The target was a bacterial HicB family antitoxin from a toxin-antitoxin system, with the sequence: MKNSIDKYTYRIEWSEDDQCHVARCLEFPSLAAHGDTIEEALREIEYVVAESVKWMQEEGEAAPEPLGLKKFKGHLTLRIPPEKHRDLAIRCAEEGISLNRFILSRLAT

The starting binder was a nanobody, numbered here sequentially along its chain: QLQLVESGGGLVQAGGSMRLSCAASRNISSNLVGWHRQAPGKQRELVAKILQDMTSEADSVKGRFTISRDNTKNTVYLQMNSLKVEDTAVYYCAADSGSDDATYWGQGTQVTVSS

Modelled complex:
Amino acid sequence: MKNSIDKYTYRIEWSEDDQCHVARCLEFPSLAAHGDTIEEALREIEYVVAESVKWMQEEGEAAPEPLGLKKFKGHLTLRIPPEKHRDLAIRCAEEGISLNRFILSRLAT
Amino acid sequence: QLQLVESGGGLVQAGGSMRLSCAASRNISSNLVGWHRQAPGKQRELVAKILQDMTSEADSVKGRFTISRDNTKNTVYLQMNSLKVEDTAVYYCAADSGSDDATYWGQGTQVTVSS
Repeated sequence: MKNSIDKYTYRIEWSEDDQCHVARCLEFPSLAAHGDTIEEALREIEYVVAESVKWMQEEGEAAPEPLGLKKFKGHLTLRIPPEKHRDLAIRCAEEGISLNRFILSRLAT
Repeated sequence: QLQLVESGGGLVQAGGSMRLSCAASRNISSNLVGWHRQAPGKQRELVAKILQDMTSEADSVKGRFTISRDNTKNTVYLQMNSLKVEDTAVYYCAADSGSDDATYWGQGTQVTVSS
């Protein structure tokens, strides 16, 4: 397709319930497509995304920015129950590390 | 192979309502599906279209017609309200598939709006 749809993030998974491959685009979470092969599922989700972008353009709406092109600064804010905040602070003190470093050590790579 | 069958047409008085159904032989949630109509002596025209959760209705029917679907029944609907005599036409369901570049058409259902 002619727009930035090639830069969107696609995920294709086998669905045992549907006995087919199901494709999704992360930037368009409500959209889905399927195919008997991985290649077919990819073509179908690209078609659906391309038509959706076209419709958004026709209505004067901006398409989502591709996640892969977004600039992230590595800053986020979490809201957690005060009790859990205290528990994390105690555990970090016991291990001798910062809260940020503790959380980083628990994130998948 | 995709087959489409329209139903729900008939005779209705102006100001009335009617719902057309387009039943598909397989899942069409990833297809661009449209309702078209052809009045006597006129060209076939797109009335409404749907792709997943996105819908669009032609200006001539906007506010009166609503396209929708039920994926559990492989069916797309056209709800027609506030019908006018000029809505009289044969209504056709059409579906595209991006992967095979084909357009599949139903046989049509007649809608006649009398004053």

All structures and changes in binding were computational predictions, not laboratory measurements.

The first trial combined Q52P and S99L. Binder Q52, in CDR2, lay against target L31 and V48 and hydrogen-bonded to the backbone of target A32, while S99, in CDR3, hydrogen-bonded to target E44. In this model, the pair appeared to leave the nanobody worse at binding, and the starting design remained the baseline. No reliable pose emerged. Proline cannot donate glutamine's hydrogen bond and may have distorted CDR2, although neither mutation was tested alone.

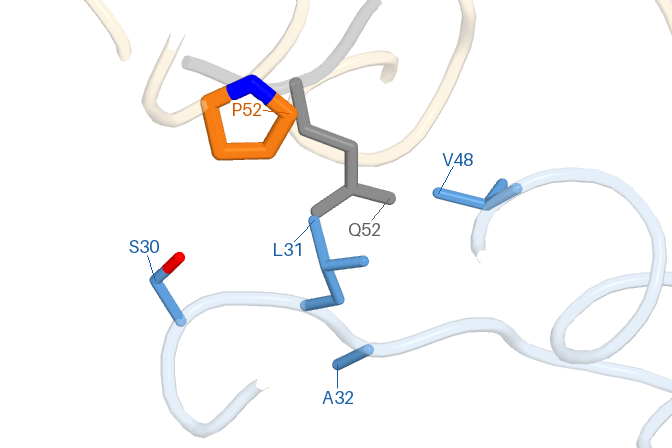
Q52P beside target S30, L31, A32 and V48, with the old side chain gray, the new one orange and target residues blue. The close-ups each come from a single predicted structure, whose polar contacts are dashed; the discussion ignores those that don't recur across predictions.

The second trial made I50P in CDR2, where isoleucine grazed target W55, and G98D in CDR3, where glycine lightly touched target E44 and Y47. The model indicated a weaker interface and could not place the variant with confidence. Proline may have disturbed the backbone beside binder L51, or aspartate may have been repelled by the acidic target helix.

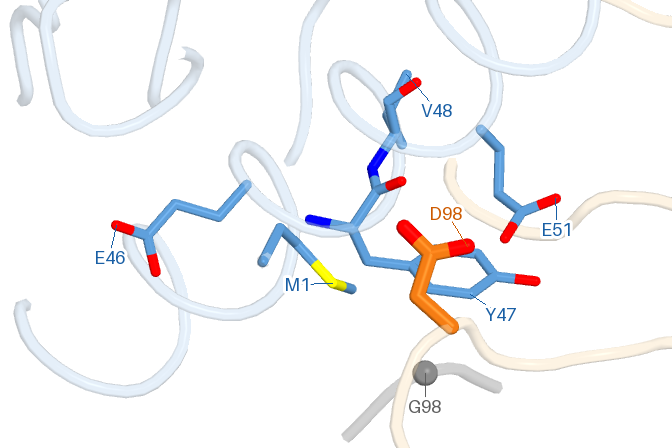
G98D, with the variant laid onto the earlier design's pose, near target M1, E46, Y47, V48 and E51.

The third trial paired K49R, at a CDR2 lysine resting against target W55, with S99G, at the serine bonded to target E44. The mutations seemed to leave predicted affinity about intact, and the baseline was kept. R49 retained the tryptophan contact and formed a salt bridge with target E58, whereas G99 held target E44 through its backbone alone. A gain and a loss may have cancelled, or both may have mattered little.

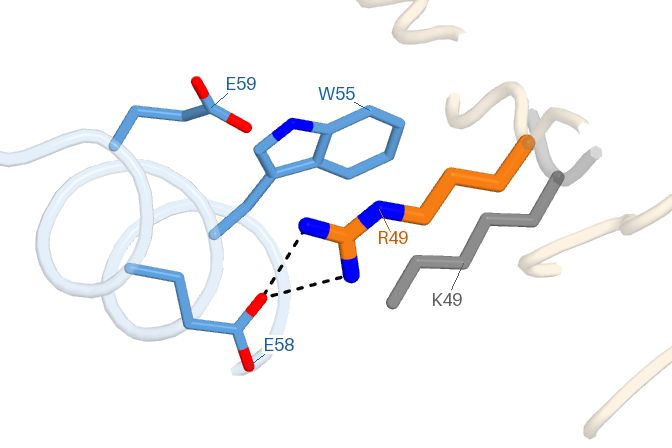
K49R with target W55, E58 and E59.

The fourth trial introduced L51F and G98I. Binder L51, in CDR2, nestled among target V48, E51 and W55, while G98 skirted target E44 and Y47. Predicted binding was impaired, and no dependable contacts could be assigned. Both replacements added bulk against the target helix, so crowding at either site was plausible.

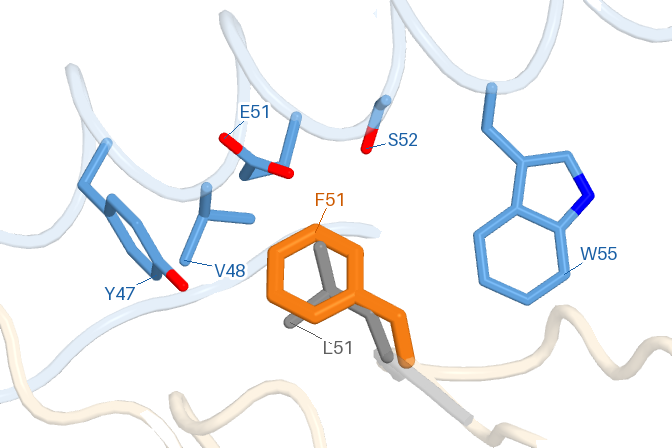
L51F with target Y47, V48, E51, S52 and W55.

The fifth trial combined L32W, L51I and S99T. Binder L32, in CDR1, brushed target Y47, E51 and W55, close to the patch occupied by L51, and S99 bonded to target E44. These mutations were expected to weaken binding, and the bound arrangement was uncertain. Tryptophan may have been too large, though isoleucine and threonine also change shape by branching next to the backbone.

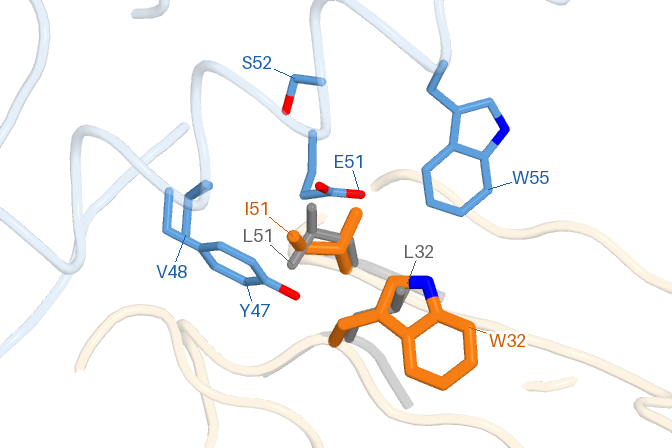
L51I and L32W with target Y47, V48, E51, S52 and W55.

In the sixth trial, L51H replaced the leucine against target V48, E51 and W55, and G98V the glycine near target E44 and Y47. In terms of predicted binding, the variant was impaired, with no convincing pose. Polar histidine may have suited the largely nonpolar patch poorly, and valine may have restricted CDR3.

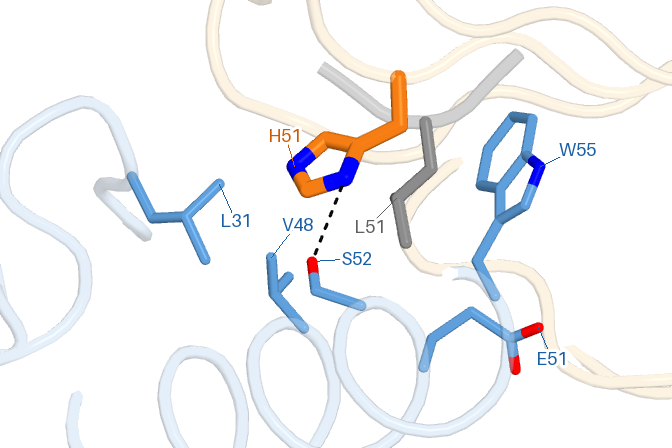
L51H with target L31, V48, E51, S52 and W55.

The seventh trial made Q52M, M54F and S99F. Binder Q52 engaged target L31, A32 and V48, its CDR2 neighbor M54 lay against target S52 and W55, and S99 bonded to target E44. In this model, the resulting nanobody appeared to bind less well, and its position was unresolved. Losing the hydrogen-bonding groups of glutamine and serine could have been responsible, as could exchanging flexible methionine for a rigid ring.

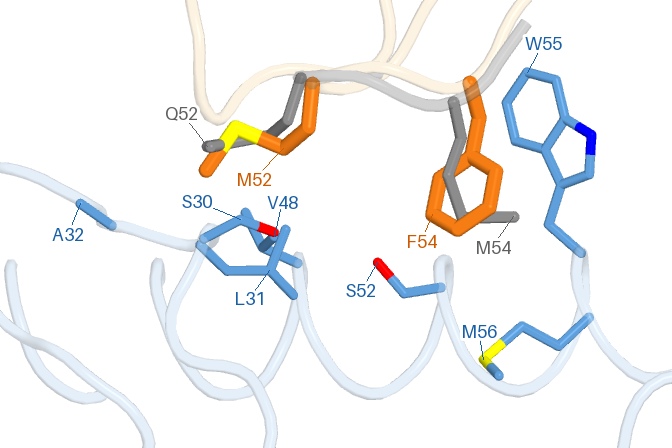
Q52M and M54F with target S30, L31, A32, V48, S52, W55 and M56.

The eighth trial joined N27M, at a CDR1 asparagine grazing target H34, with L51Y and G98I, at the positions facing target W55 and E44, respectively. According to the model, the interface was weakened. No trustworthy structure was available to explain why, but the result echoed the earlier pairing of a ring at binder position 51 with a branched residue at 98.

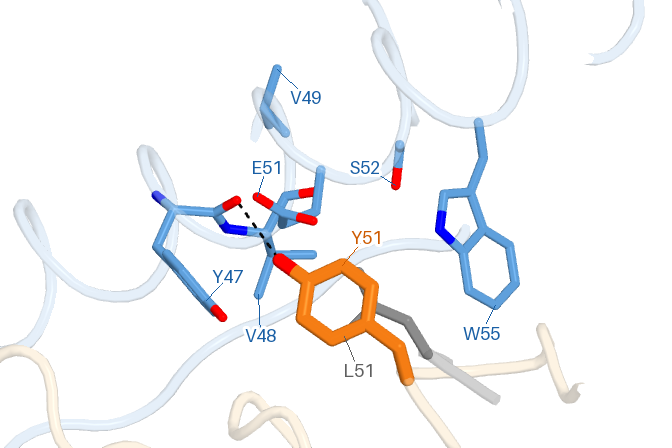
L51Y with target Y47, V48, V49, E51, S52 and W55.

The ninth trial tested I50Y and G98M, replacing residues in marginal contact with target W55 and with target E44 and Y47, respectively. The pair seemed to diminish predicted affinity and gave no settled pose. Every variant that replaced binder G98 had fared worse, suggesting a need for glycine's small size or flexibility, although other mutations were always present.

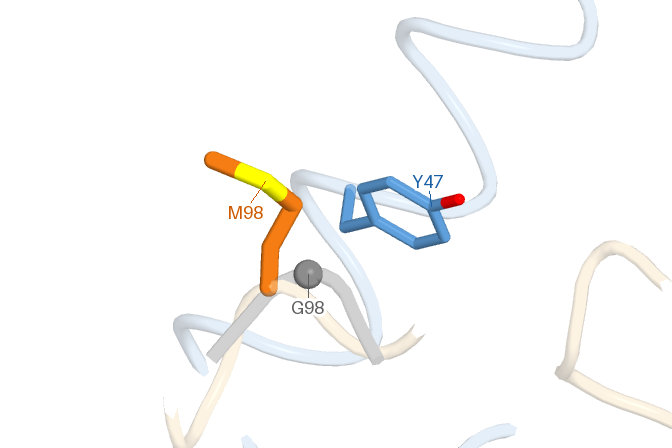
G98M with target Y47.

The tenth trial used L51V to shorten the side chain against target V48, E51 and W55, and S97V to replace a CDR3 serine just reaching target E44. Modelled binding was impaired, leaving the starting design as the baseline. The new contacts could not be established. Valine may have been too short to fill the leucine's place, or poorly accommodated in CDR3.

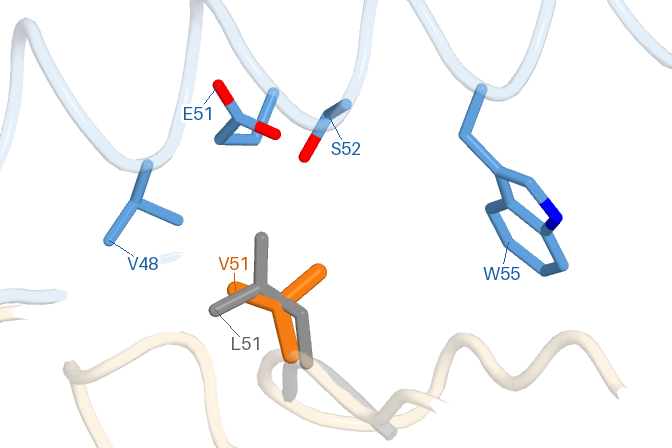
L51V with target V48, E51, S52 and W55.

The eleventh trial introduced N31S in CDR1 with T55I and S56G in CDR2. Binder T55 brushed target W55, while N31 and S56 had no consistent target contact. The combination was expected to improve binding and became the baseline. S31 now grazed target Y47, and I55 and G56 both grazed target W55. Such faint contacts did not explain the gain, which may have arisen from changes in loop conformation.

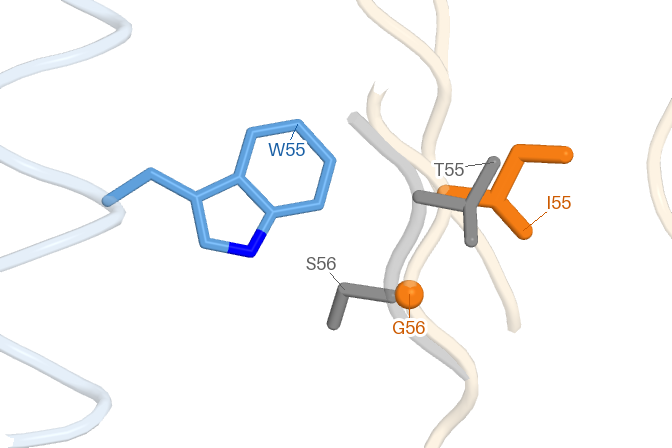
T55I and S56G with target W55.

The twelfth trial made L32G and D53Y. In the new baseline, binder L32 rested against target Y47, and D53, in CDR2, lightly touched target S30 and L31. As for binding, the variant was predicted to be impaired, and it was set aside. It could not be placed reliably, but glycine would have removed the nonpolar cover for target Y47, and the new tyrosine may have crowded the target loop.

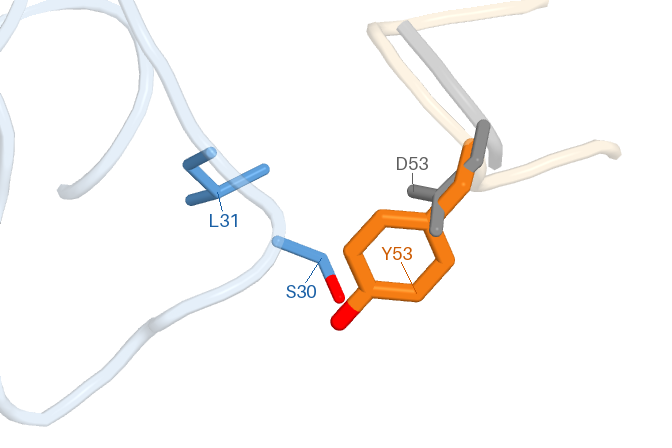
D53Y with target S30 and L31.

The thirteenth trial altered CDR3 with D96E and S99L. Binder D96 only skimmed target Y47, and S99 still hydrogen-bonded to target E44. In this model, the pair appeared to make the nanobody a better binder, and both mutations were carried forward. E96 made a backbone hydrogen bond with target Y47, L99 lay against target E40 and E44, and binder S30 also came to rest on target E44. Leucine may have more than replaced the lost hydrogen bonds by covering the glutamates' aliphatic stems, though its contribution was not isolated. Its presence here also cast suspicion on Q52P in the first trial.

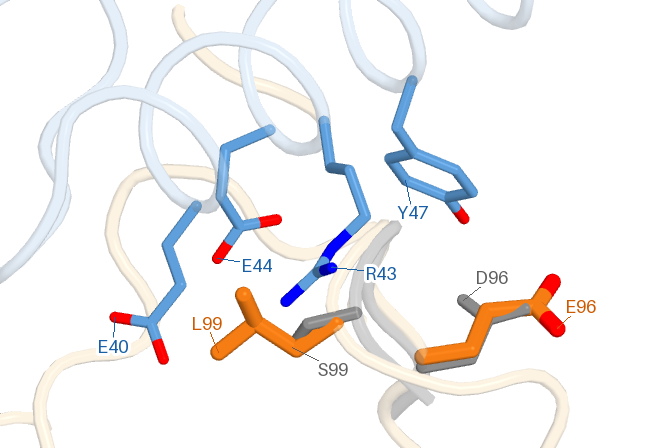
S99L and D96E with target E40, R43, E44 and Y47.

The fourteenth trial combined I55K, S97A and L99Y. Binder I55 grazed target W55, S97 grazed target E44 and Y47, and L99 spanned target E40 and E44. The model reported a weaker interface, so the baseline stood. K55 and A97 kept the same light contacts. Y99 lay against target E44 and made a backbone hydrogen bond to it, but no longer covered target E40, and binder S30 lost its packing against target E44. The ring may have fitted this surface less well than leucine, although the other mutations could have contributed.

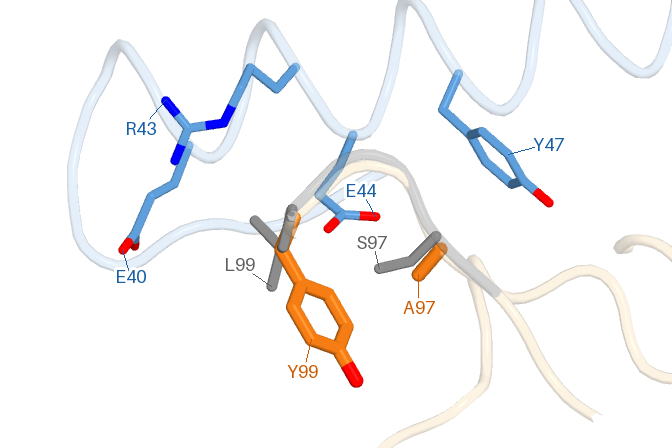
L99Y and S97A with target E40, R43, E44 and Y47.

The fifteenth trial made S30R in CDR1 with S97M and L99T in CDR3. All three original residues touched target E44, S97 only lightly, and L99 also reached target E40. The mutations seemed to diminish predicted affinity greatly, and no credible pose remained. Long side chains may not have fitted where the serines had been, while threonine offered less nonpolar surface than leucine.

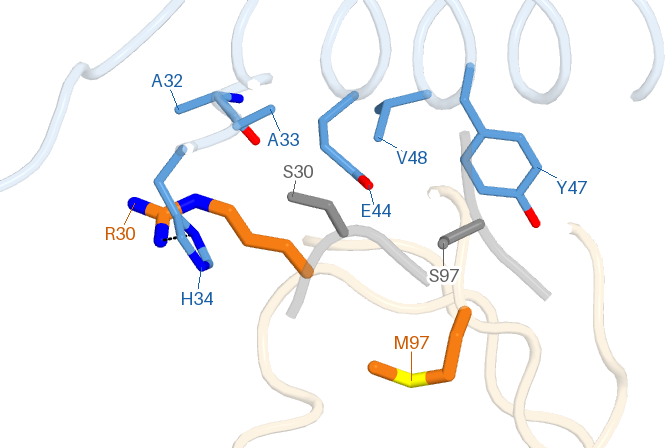
S30R and S97M with target A32, A33, H34, E44, Y47 and V48.

The sixteenth trial paired M54G, at the methionine against target S52 and W55, with S97L, at the serine bordering target E44 and Y47. Computed binding was severely impaired, and the complex was too uncertain to interpret. Removing the methionine side chain probably sacrificed packing around the target tryptophan, but leucine may also have crowded CDR3.

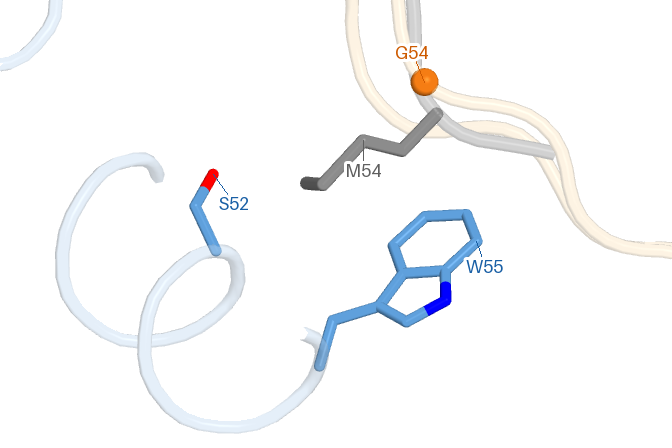
M54G with target S52 and W55.

The seventeenth trial introduced D53G and E96S. Binder D53 brushed target S30 and L31, and E96 made a backbone hydrogen bond with target Y47. The pair was expected to improve binding and entered the baseline. G53 had no consistent target contact, S96 preserved the backbone bond, and binder S30 settled against target A33. Each mutation removed a negative charge, which may have eased repulsion from this glutamate-rich face, and the bond to target Y47 evidently did not require glutamate.

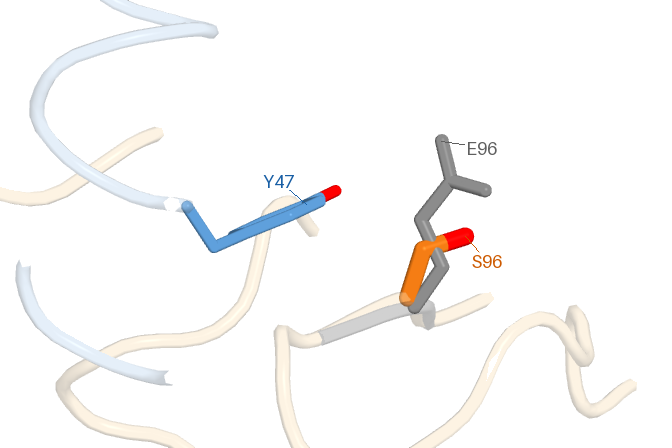
E96S with target Y47.

The eighteenth trial tested S30W and L51F, where binder S30 lay against target A33 and L51 against target E51 and W55. With respect to predicted binding, the variant was greatly impaired, and it was discarded. No secure pose was found. Both rings may have been too large for their sites, consistent with earlier variants carrying S30R or L51F.

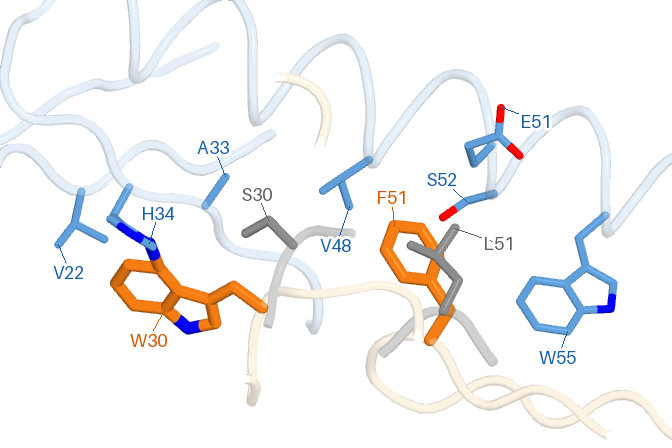
S30W and L51F with target V22, A33, H34, V48, E51, S52 and W55.

The best design overall came from the seventeenth trial and carried N31S, D53G, T55I, S56G, D96S and S99L relative to the start. It was predicted to bind far better than the starting nanobody, although confidence in its interface was only moderate.

Its sequence was: QLQLVESGGGLVQAGGSMRLSCAASRNISSSLVGWHRQAPGKQRELVAKILQGMIGEADSVKGRFTISRDNTKNTVYLQMNSLKVEDTAVYYCAASSGLDDATYWGQGTQVTVSS

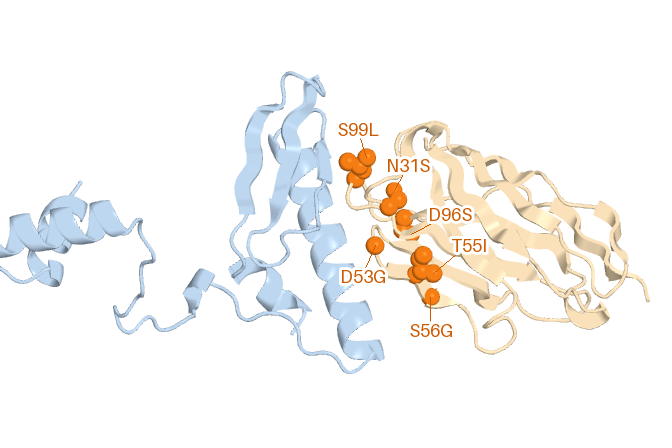
The whole final complex, with the target pale blue, the binder pale orange and side chains that differ from the start as orange spheres.

Taken together, the predictions favored preserving the core contacts of CDR2. These were leucine at binder position 51 against target E51 and W55, flexible methionine at 54 against target S52 and W55, and glutamine at 52, which met target L31 and V48 while bonding to the backbone of target A32. A long, basic side chain suited binder position 49, where the final design's lysine lay on target W55 and formed a salt bridge with target E58. In CDR1, binder N27 hydrogen-bonded to target H34, the small S30 fitted against target A33, and the aliphatic L32 covered target Y47. In CDR3, the favored arrangement had small residues at 96 to 98, with backbone hydrogen bonds from S96 to target Y47 and from G98 to target E44, followed by leucine at 99 across target E40 and E44.

The predictions disfavored variants with proline in CDR2, any tested replacement of binder L51 or G98, larger residues at 30 or 97, or glycine in place of L32 or M54. Because mutations always came in groups, these preferences remained inferences. Broadly, the modelled gains came from keeping the central packing, adjusting its periphery and presenting fewer acidic side chains to an acidic target surface.